# Shaping a minibinder for a peptidase C39-like domain

A phenylalanine sits in a greasy loop of our target, a peptidase C39-like domain-containing protein from Clostridia. Both helices of a 63-residue minibinder lie against that loop.

Target sequence: MIERFNYRSNRDIDLGSEPINGQGTGSVSVCRYGLFPMSYNGCEIIAVYNLRLLLGTPRPLCDIAREIYPYGCLVFGVFGTHPYALKRYFNSNGLPVHMIKDYYMFRKVFAGKRYGILSFWNDTTVFKGLHTVCVENTPEGLKVYNRSNKKTEPVIYNSIDDYMDFGRFICGYYVD

Starting binder: SLEKIVEKIRSFLRPEMEKLFELMDDLNYFDDDNGDDEKRKEIEEKRRKIENRALFLIFLLSR

Co-folded model of the target and the binder:
Amino acid sequence: MIERFNYRSNRDIDLGSEPINGQGTGSVSVCRYGLFPMSYNGCEIIAVYNLRLLLGTPRPLCDIAREIYPYGCLVFGVFGTHPYALKRYFNSNGLPVHMIKDYYMFRKVFAGKRYGILSFWNDTTVFKGLHTVCVENTPEGLKVYNRSNKKTEPVIYNSIDDYMDFGRFICGYYVD
Amino acid sequence: SLEKIVEKIRSFLRPEMEKLFELMDDLNYFDDDNGDDEKRKEIEEKRRKIENRALFLIFLLSR
């Protein structure tokens, strides 16, 4: 019902071939997930989209959203997508992307990997909610895609701790 | 604005959502196996209750 209507609308929106940064801007901001524009709730869907682009196995954003919505969407999109739902998504799509719930274990494992996804509760006074981002280890540091609604470029941080600041880790994903 | 509506609903429902997250984690809700159907139904019922409250709040805040 909702996801079918959204799929038809979303598939007509050209997102280009670059990773999405700034979910509150550009073409992605008019895509829908649940009852809302993705500018409010799309970070998990966008993180999967960005990761798949970086892996060379791209999938249209509208297909990712349609596939995850039935099991992963929280409260008509008010809370976006449950971060653990991405585990189910990657498994059912046969991608070598694995979840770790323990923050210290994730940091240890991810230090030896290039691509991943980080999910945490954003407990700052400005953005209280779930936040999920595609991340990349680079020689310059941790590159974070779709850092915020407005930044149209990835942002580089010294570490996961520097990026998360006072956030509360939920889970992380790494790619073999 | 829609942003303010979403923020208010998130604020009202966040404690219940955190408890739902704990329940989903404890019961491995997102694993692929067909686990305990009664535990799965319990989570689905709790999801529906939160969703009904969210729809009511959307109605009230959208006027």

Every structure and outcome here is a computed prediction, untested at the bench. Each step mutates the reference, meaning the best design so far, and only an improvement replaces it. Residues belong to the binder unless marked as the target's.

## The hydrophobic loop and the Trp121 patch of the target

Problem 1. Glu51, on the second helix, rests against target Phe76. What does E51V do to predicted affinity?

Solution. It lowers it sharply, leaving no reliable bound arrangement. Short, branched valine may suit this helical position less than a long, polar side chain.

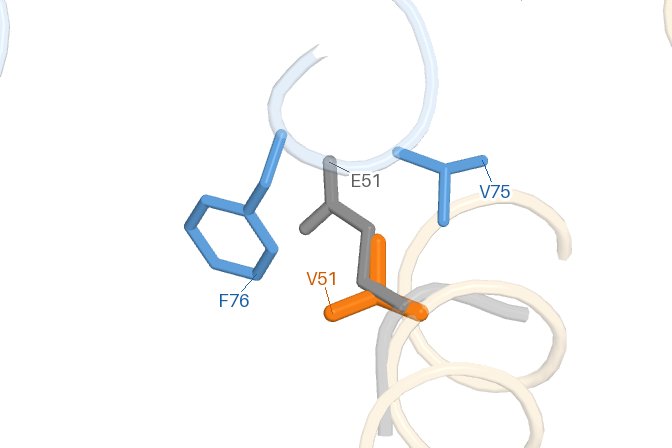
E51V beside target Val75 and Phe76, with the old side chain gray, the new one orange and target residues blue. Only one of the repeated predictions is pictured each time, with dashes for its possible hydrogen bonds; a bond that most other predictions lack is treated as absent in the text.

Problem 2. Arg14, on the first helix, leans on target Trp121, close to target Arg168. Can we make R14S without worrying about losing binding?

Solution. Yes, binding is predicted to improve, and R14S joins the reference. Serine only grazes target Phe79, Val126 and Phe127, so the benefit probably comes from relieving repulsion between positive charges.

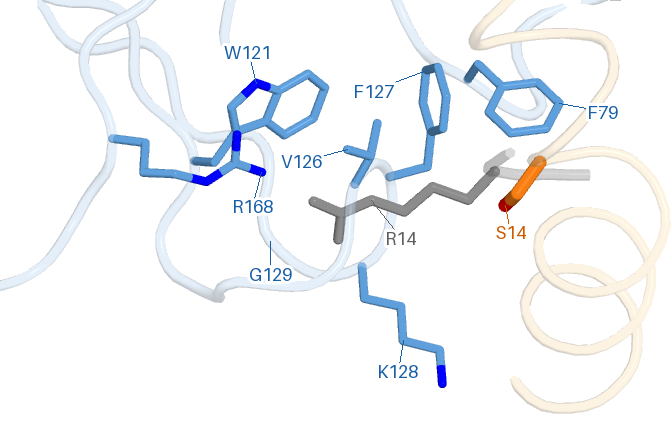
R14S among target Phe79, Trp121, Phe127 and Arg168.

Problem 3. Ser14 makes only those glancing contacts. Is S14V likely to make the binder stickier?

Solution. No, predicted binding is about unchanged. Valine settles against target Phe127, but with the repulsion already gone, this seems to add little.

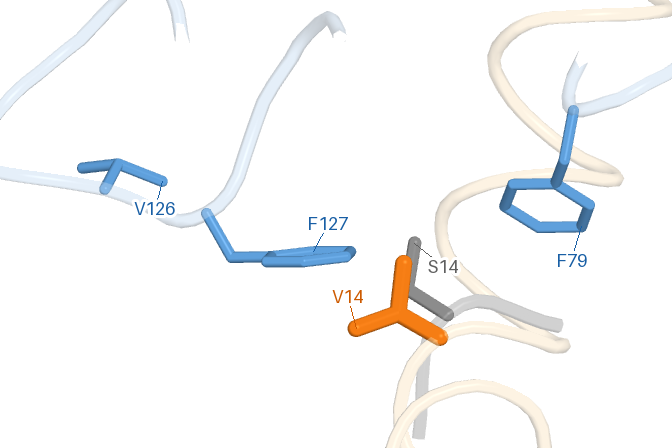
S14V near target Phe79, Val126 and Phe127.

Problem 4. Glu18, a turn along the helix, lies against target Phe127. Is the E18K variant a stronger binder?

Solution. No, it is predicted to be weaker. Lysine merely brushes target Trp121, and contacts shift elsewhere. Losing the Phe127 packing may hurt, as may returning positive charge to this patch.

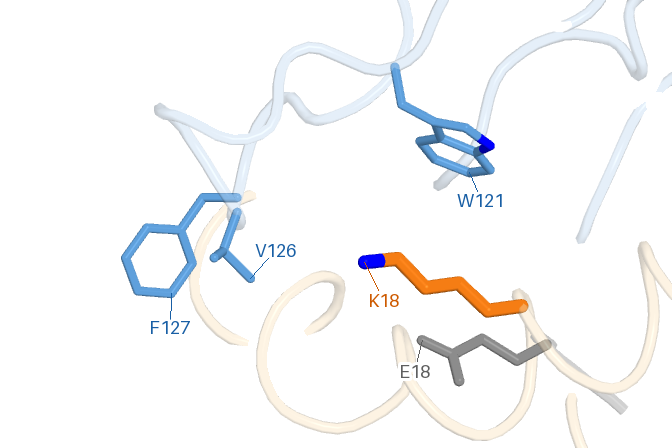
E18K near target Trp121, Val126 and Phe127.

## The binder's connecting loop and the helices around it

Problem 5. Glu3 touches target Tyr40, while Asp32, in the connecting loop, skims target Arg88, Asn91 and Ser92. Does the variant with E3Y and D32N bind less well than the reference?

Solution. No, it is expected to bind about as well. Tyr3 keeps the Tyr40 contact and Asn32 finds no lasting partner, suggesting that neither acid is essential.

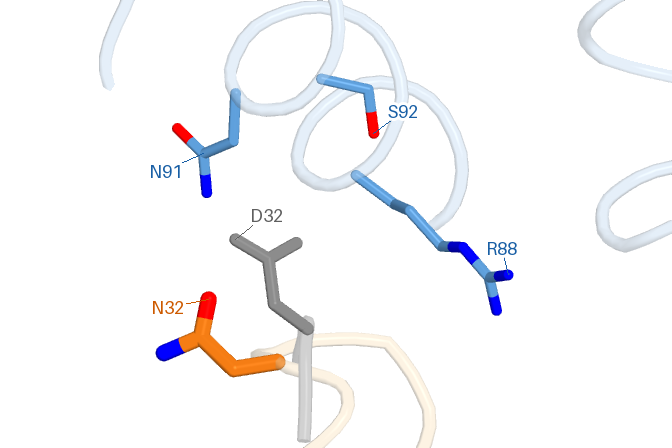
D32N beside target Arg88, Asn91 and Ser92.

Problem 6. Phe30, also in the loop, nestles among target Tyr71, His82, Tyr84 and Ala85, and Glu51 meets target Phe76. Do F30W and E51Y together reduce affinity?

Solution. Yes, predicted affinity falls steeply, and no convincing complex emerges. Either larger side chain might crowd its site, but we cannot separate their effects.

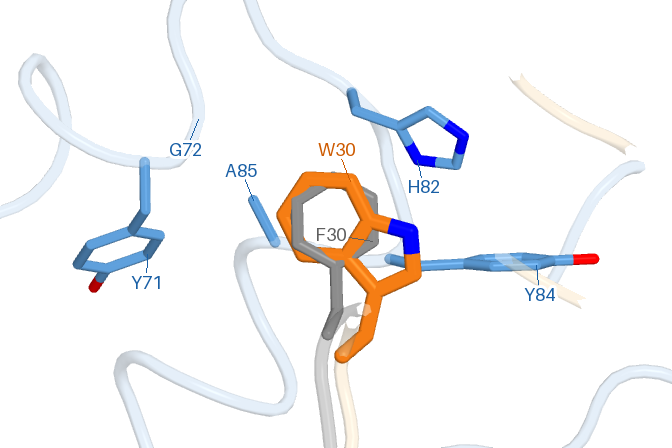
F30W among target Tyr71, His82, Tyr84 and Ala85.

Problem 7. Asp25, late in the first helix, touches target Tyr84 and forms a salt bridge with target Lys101. What does D25L do to predicted affinity?

Solution. It lowers it greatly, and the binder's placement becomes uncertain. It is tempting to blame the lost salt bridge, but leucine's greasy, branched shape could be the trouble instead.

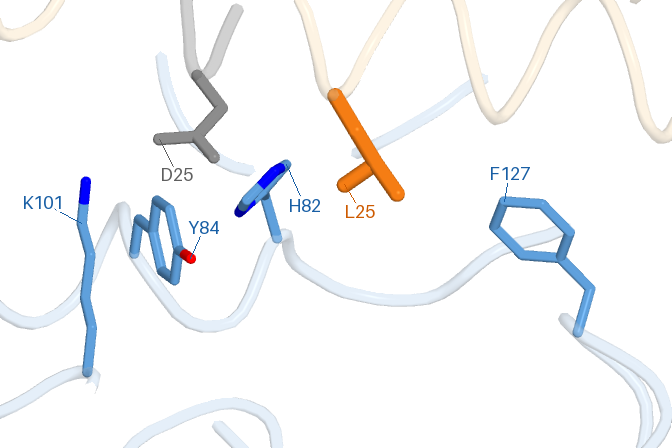
D25L, laid onto the earlier design's pose, near target His82, Tyr84 and Lys101.

Problem 8. Phe21, on the first helix, spans target Leu74, His82, Trp121 and Phe127. Can we make F21L without risking binding?

Solution. No, binding is expected to drop. Leucine retains only His82 and Phe127, so the broad ring is probably needed to reach across this surface.

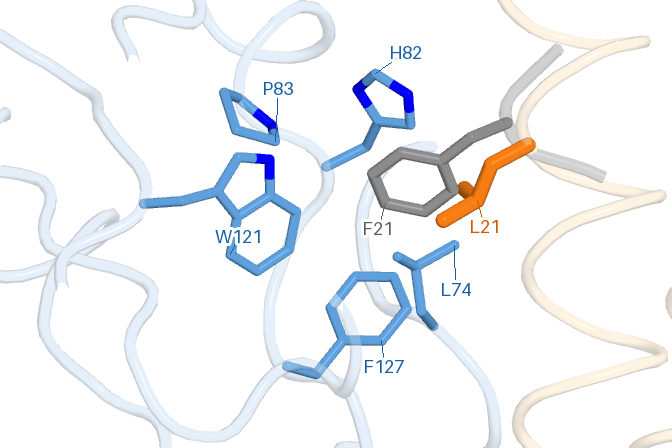
F21L among target Leu74, His82, Trp121 and Phe127.

## Around the target's Val75 and His82

Problem 9. Arg47, on the second helix, hydrogen-bonds to the backbone of target Tyr71 and Cys73. Is R47H likely to make the binder stickier?

Solution. Yes, it is predicted to be stickier, and R47H is carried forward. Histidine presses against target Leu74 and Val75 and hydrogen-bonds to the latter's backbone, although Phe30 loses target Tyr71. A compact ring that both packs and bonds seems to suit this greasy loop.

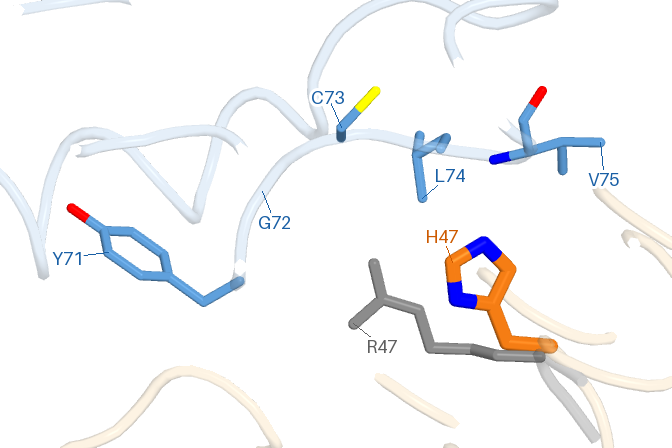
R47H along the target stretch from Tyr71 to Val75.

Problem 10. His47 now holds those contacts, and Glu51 lies on target Val75 and Phe76. Is the variant with H47W and E51I a stronger binder?

Solution. No, it is predicted to be far weaker, with no trustworthy bound structure. Isoleucine branches like the valine of step 1, and tryptophan may be too bulky, so either could be responsible.

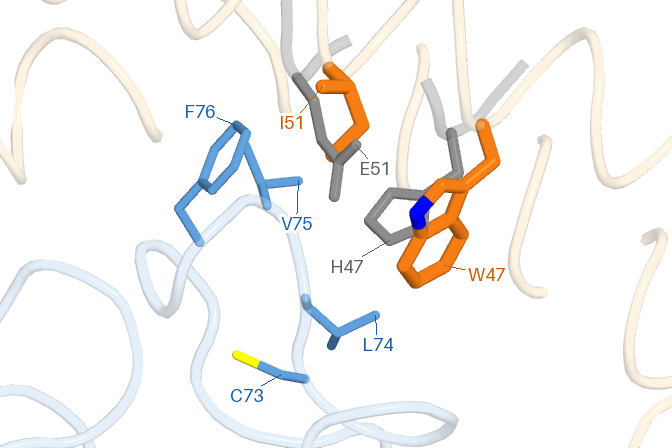
H47W and E51I beside target Leu74, Val75 and Phe76.

Problem 11. Met24, on the first helix, just reaches target Leu74 and His82. Does the M24W variant bind less well than the reference?

Solution. Yes, less well in the prediction. Yet tryptophan packs against both residues, and Asp25 gains a hydrogen bond to target Tyr84. The contacts do not explain the decline.

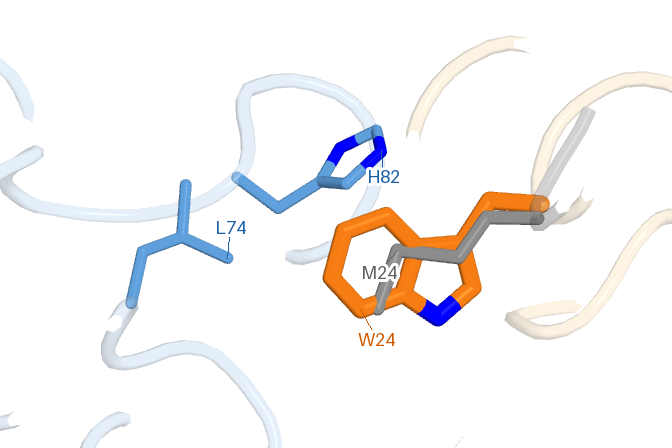
M24W beside target Leu74 and His82.

Problem 12. Asp25 still touches target Tyr84 and pairs with target Lys101, while Leu55, on the second helix, meets target Phe76. Do D25R and L55K reduce affinity?

Solution. No, computed affinity stays about level. Arg25 keeps Tyr84 and Lys55 keeps Phe76, presumably through their hydrocarbon stems. The salt bridge goes, and among other shifts Asn28 hydrogen-bonds to target Lys101, so the bridge appears dispensable.

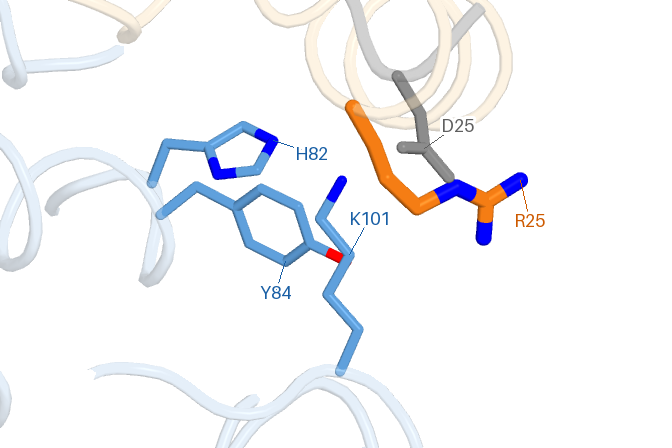
D25R near target His82, Tyr84 and Lys101.

## The first helix beside the target's Tyr40 and Val78

Problem 13. Leu2 sits against target Phe36, Pro37 and Tyr40. What does L2E do to predicted affinity?

Solution. Nothing meaningful. Glutamate keeps Pro37 and forms a salt bridge with target Arg32, which may offset the lost aromatic contacts.

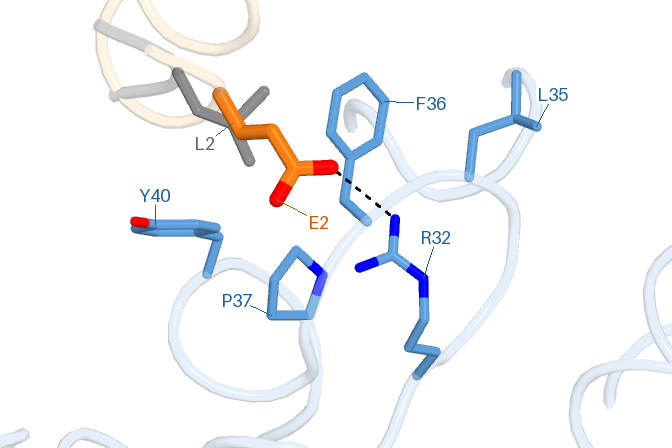
L2E near target Arg32, Phe36, Pro37 and Tyr40.

Problem 14. Val6 touches target Phe36, and Asp25 engages target Tyr84 and Lys101. Can we make V6G and D25A without sacrificing binding?

Solution. Yes, predicted binding improves, and both mutations enter the reference. The Gly6 backbone hydrogen-bonds to target Tyr40, Arg10 now packs against that tyrosine, and Glu3 hydrogen-bonds to target Ser39. Ala25 keeps Tyr84 without the salt bridge. Smaller side chains may let the helix settle closer, though neither mutation can claim the credit alone.

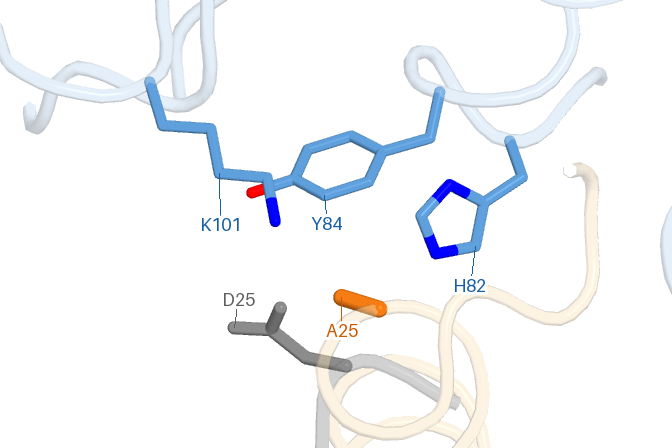
D25A near target His82, Tyr84 and Lys101.

Problem 15. Ile9 rests on target Val78. Is I9K likely to make the binder stickier?

Solution. No, it is predicted to be much less sticky, with no dependable placement on the target. Putting a charge into a hydrophobic contact is the likely cost.

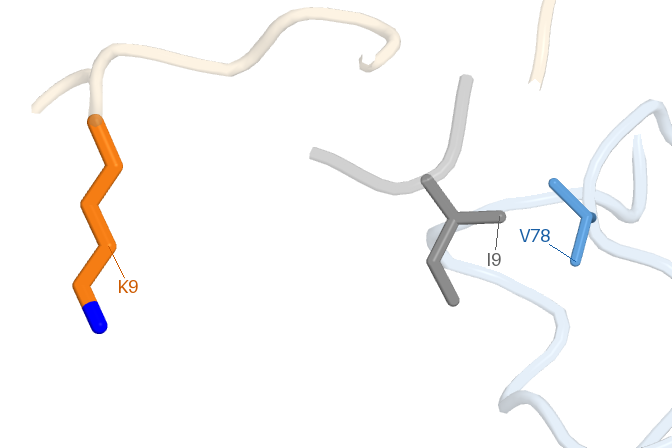
I9K, laid onto the earlier design's pose, beside target Val78.

## Along the target's loop from Tyr71 to Phe79

Problem 16. Met17, midway along the first helix, contacts target Leu74 and Phe79, and Glu51 contacts target Val75 and Phe76. Is the variant with M17G and E51K a stronger binder?

Solution. No, it is modelled to bind about as well. Glycine scarcely reaches Phe79, lysine keeps Phe76, and His47 picks up target Leu74. Position 51 may need length and polarity more than a particular charge.

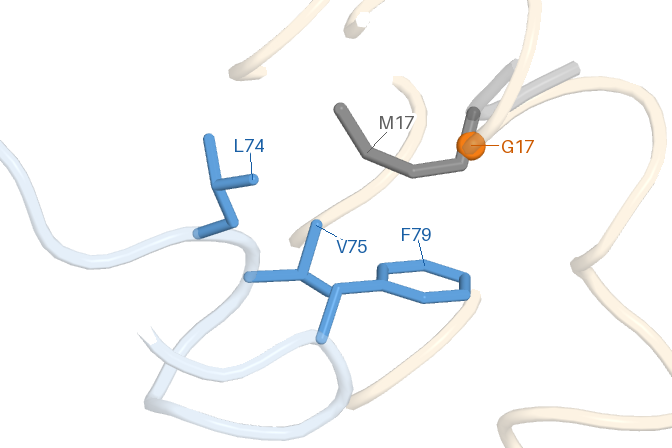
M17G near target Leu74, Val75 and Phe79.

Problem 17. Ile50, on the second helix, leans on target Val75. Does the I50L variant bind less well than the reference?

Solution. No, predicted binding is much the same. Leucine covers the same valine, apparently an even hydrophobic exchange, while Arg10 gains a hydrogen bond to the backbone of target Phe127.

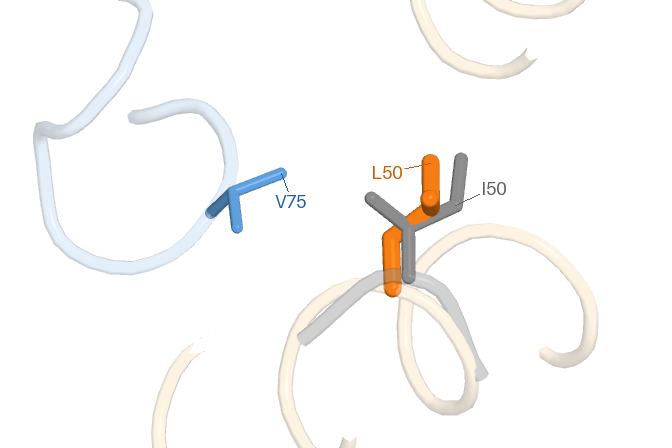
I50L beside target Val75.

Problem 18. In the connecting loop, Asn28 grazes target Lys101 and Asp31 forms a salt bridge with target Lys87. Do N28Y and D31E reduce affinity?

Solution. No, predicted affinity holds steady. Tyr28 hydrogen-bonds to the backbone of target Tyr71, packs against it, and takes over target His82, Tyr84 and Ala85 from Phe30. Glu31 loses the salt bridge, while Tyr29 gains target Tyr84 and Met99. One aromatic ring seems largely to stand in for another.

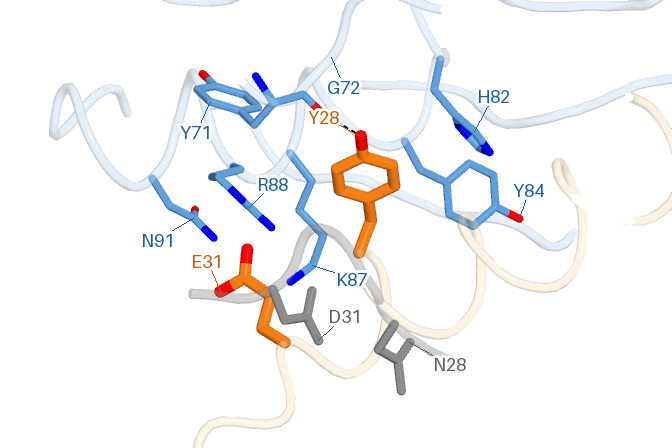
N28Y and D31E near target Tyr71, His82, Tyr84 and Lys87.

Problem 19. Met17 still lies against target Leu74 and Phe79. What does M17G alone do to predicted affinity?

Solution. It leaves it about where it was. Glycine only skims target Phe79 and Phe127, while Arg10 gains packing on Phe127 and loses hydrogen bonds to target Tyr40 and Val78. Methionine's contacts appear modest in value, or easily replaced.

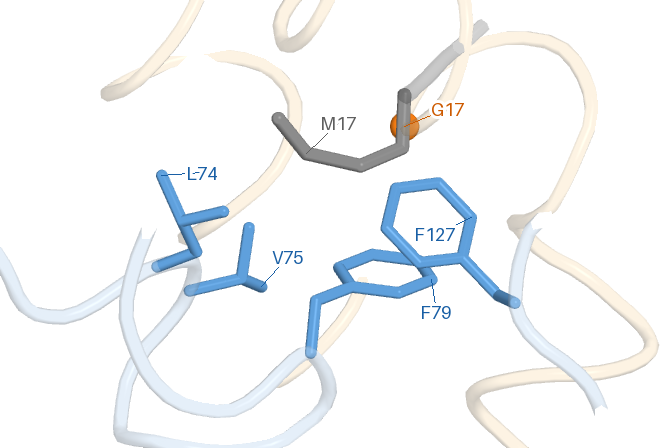
M17G among target Leu74, Val75, Phe79 and Phe127.

## The whole interface

The best design carries V6G, R14S, D25A and R47H, and is predicted to bind far better than the start, with a confidently modelled interface.

Final binder: SLEKIGEKIRSFLSPEMEKLFELMADLNYFDDDNGDDEKRKEIEEKHRKIENRALFLIFLLSR

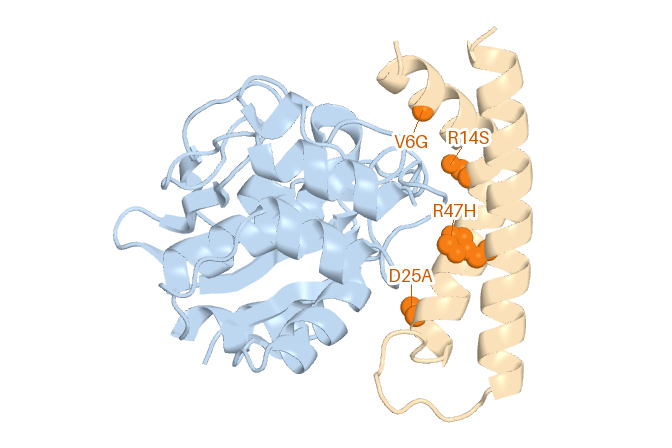
The final complex, with the target pale blue, the binder pale orange and side chains that differ from the start as orange spheres.

So what does this target want? The predictions favor hydrophobic cover for its greasy loop: Ile9 on target Val78, isoleucine or leucine at 50 on target Val75, and a histidine at 47 that also bonds to the loop's backbone. Around target His82 they favor aromatic rings, with Phe21 on the helix and another, such as Phe30, from the connecting loop.

They also favor a small, uncharged residue at 14 near target Arg168, glutamate over lysine at 18, glycine at 6 together with alanine at 25, and a long, polar side chain at 51 beside target Phe76. Positions 2 and 17 appear more forgiving. The predictions argue against positive charge at 9, 14 or 18, leucine at 21 or 25, tryptophan at 24 and valine at 51.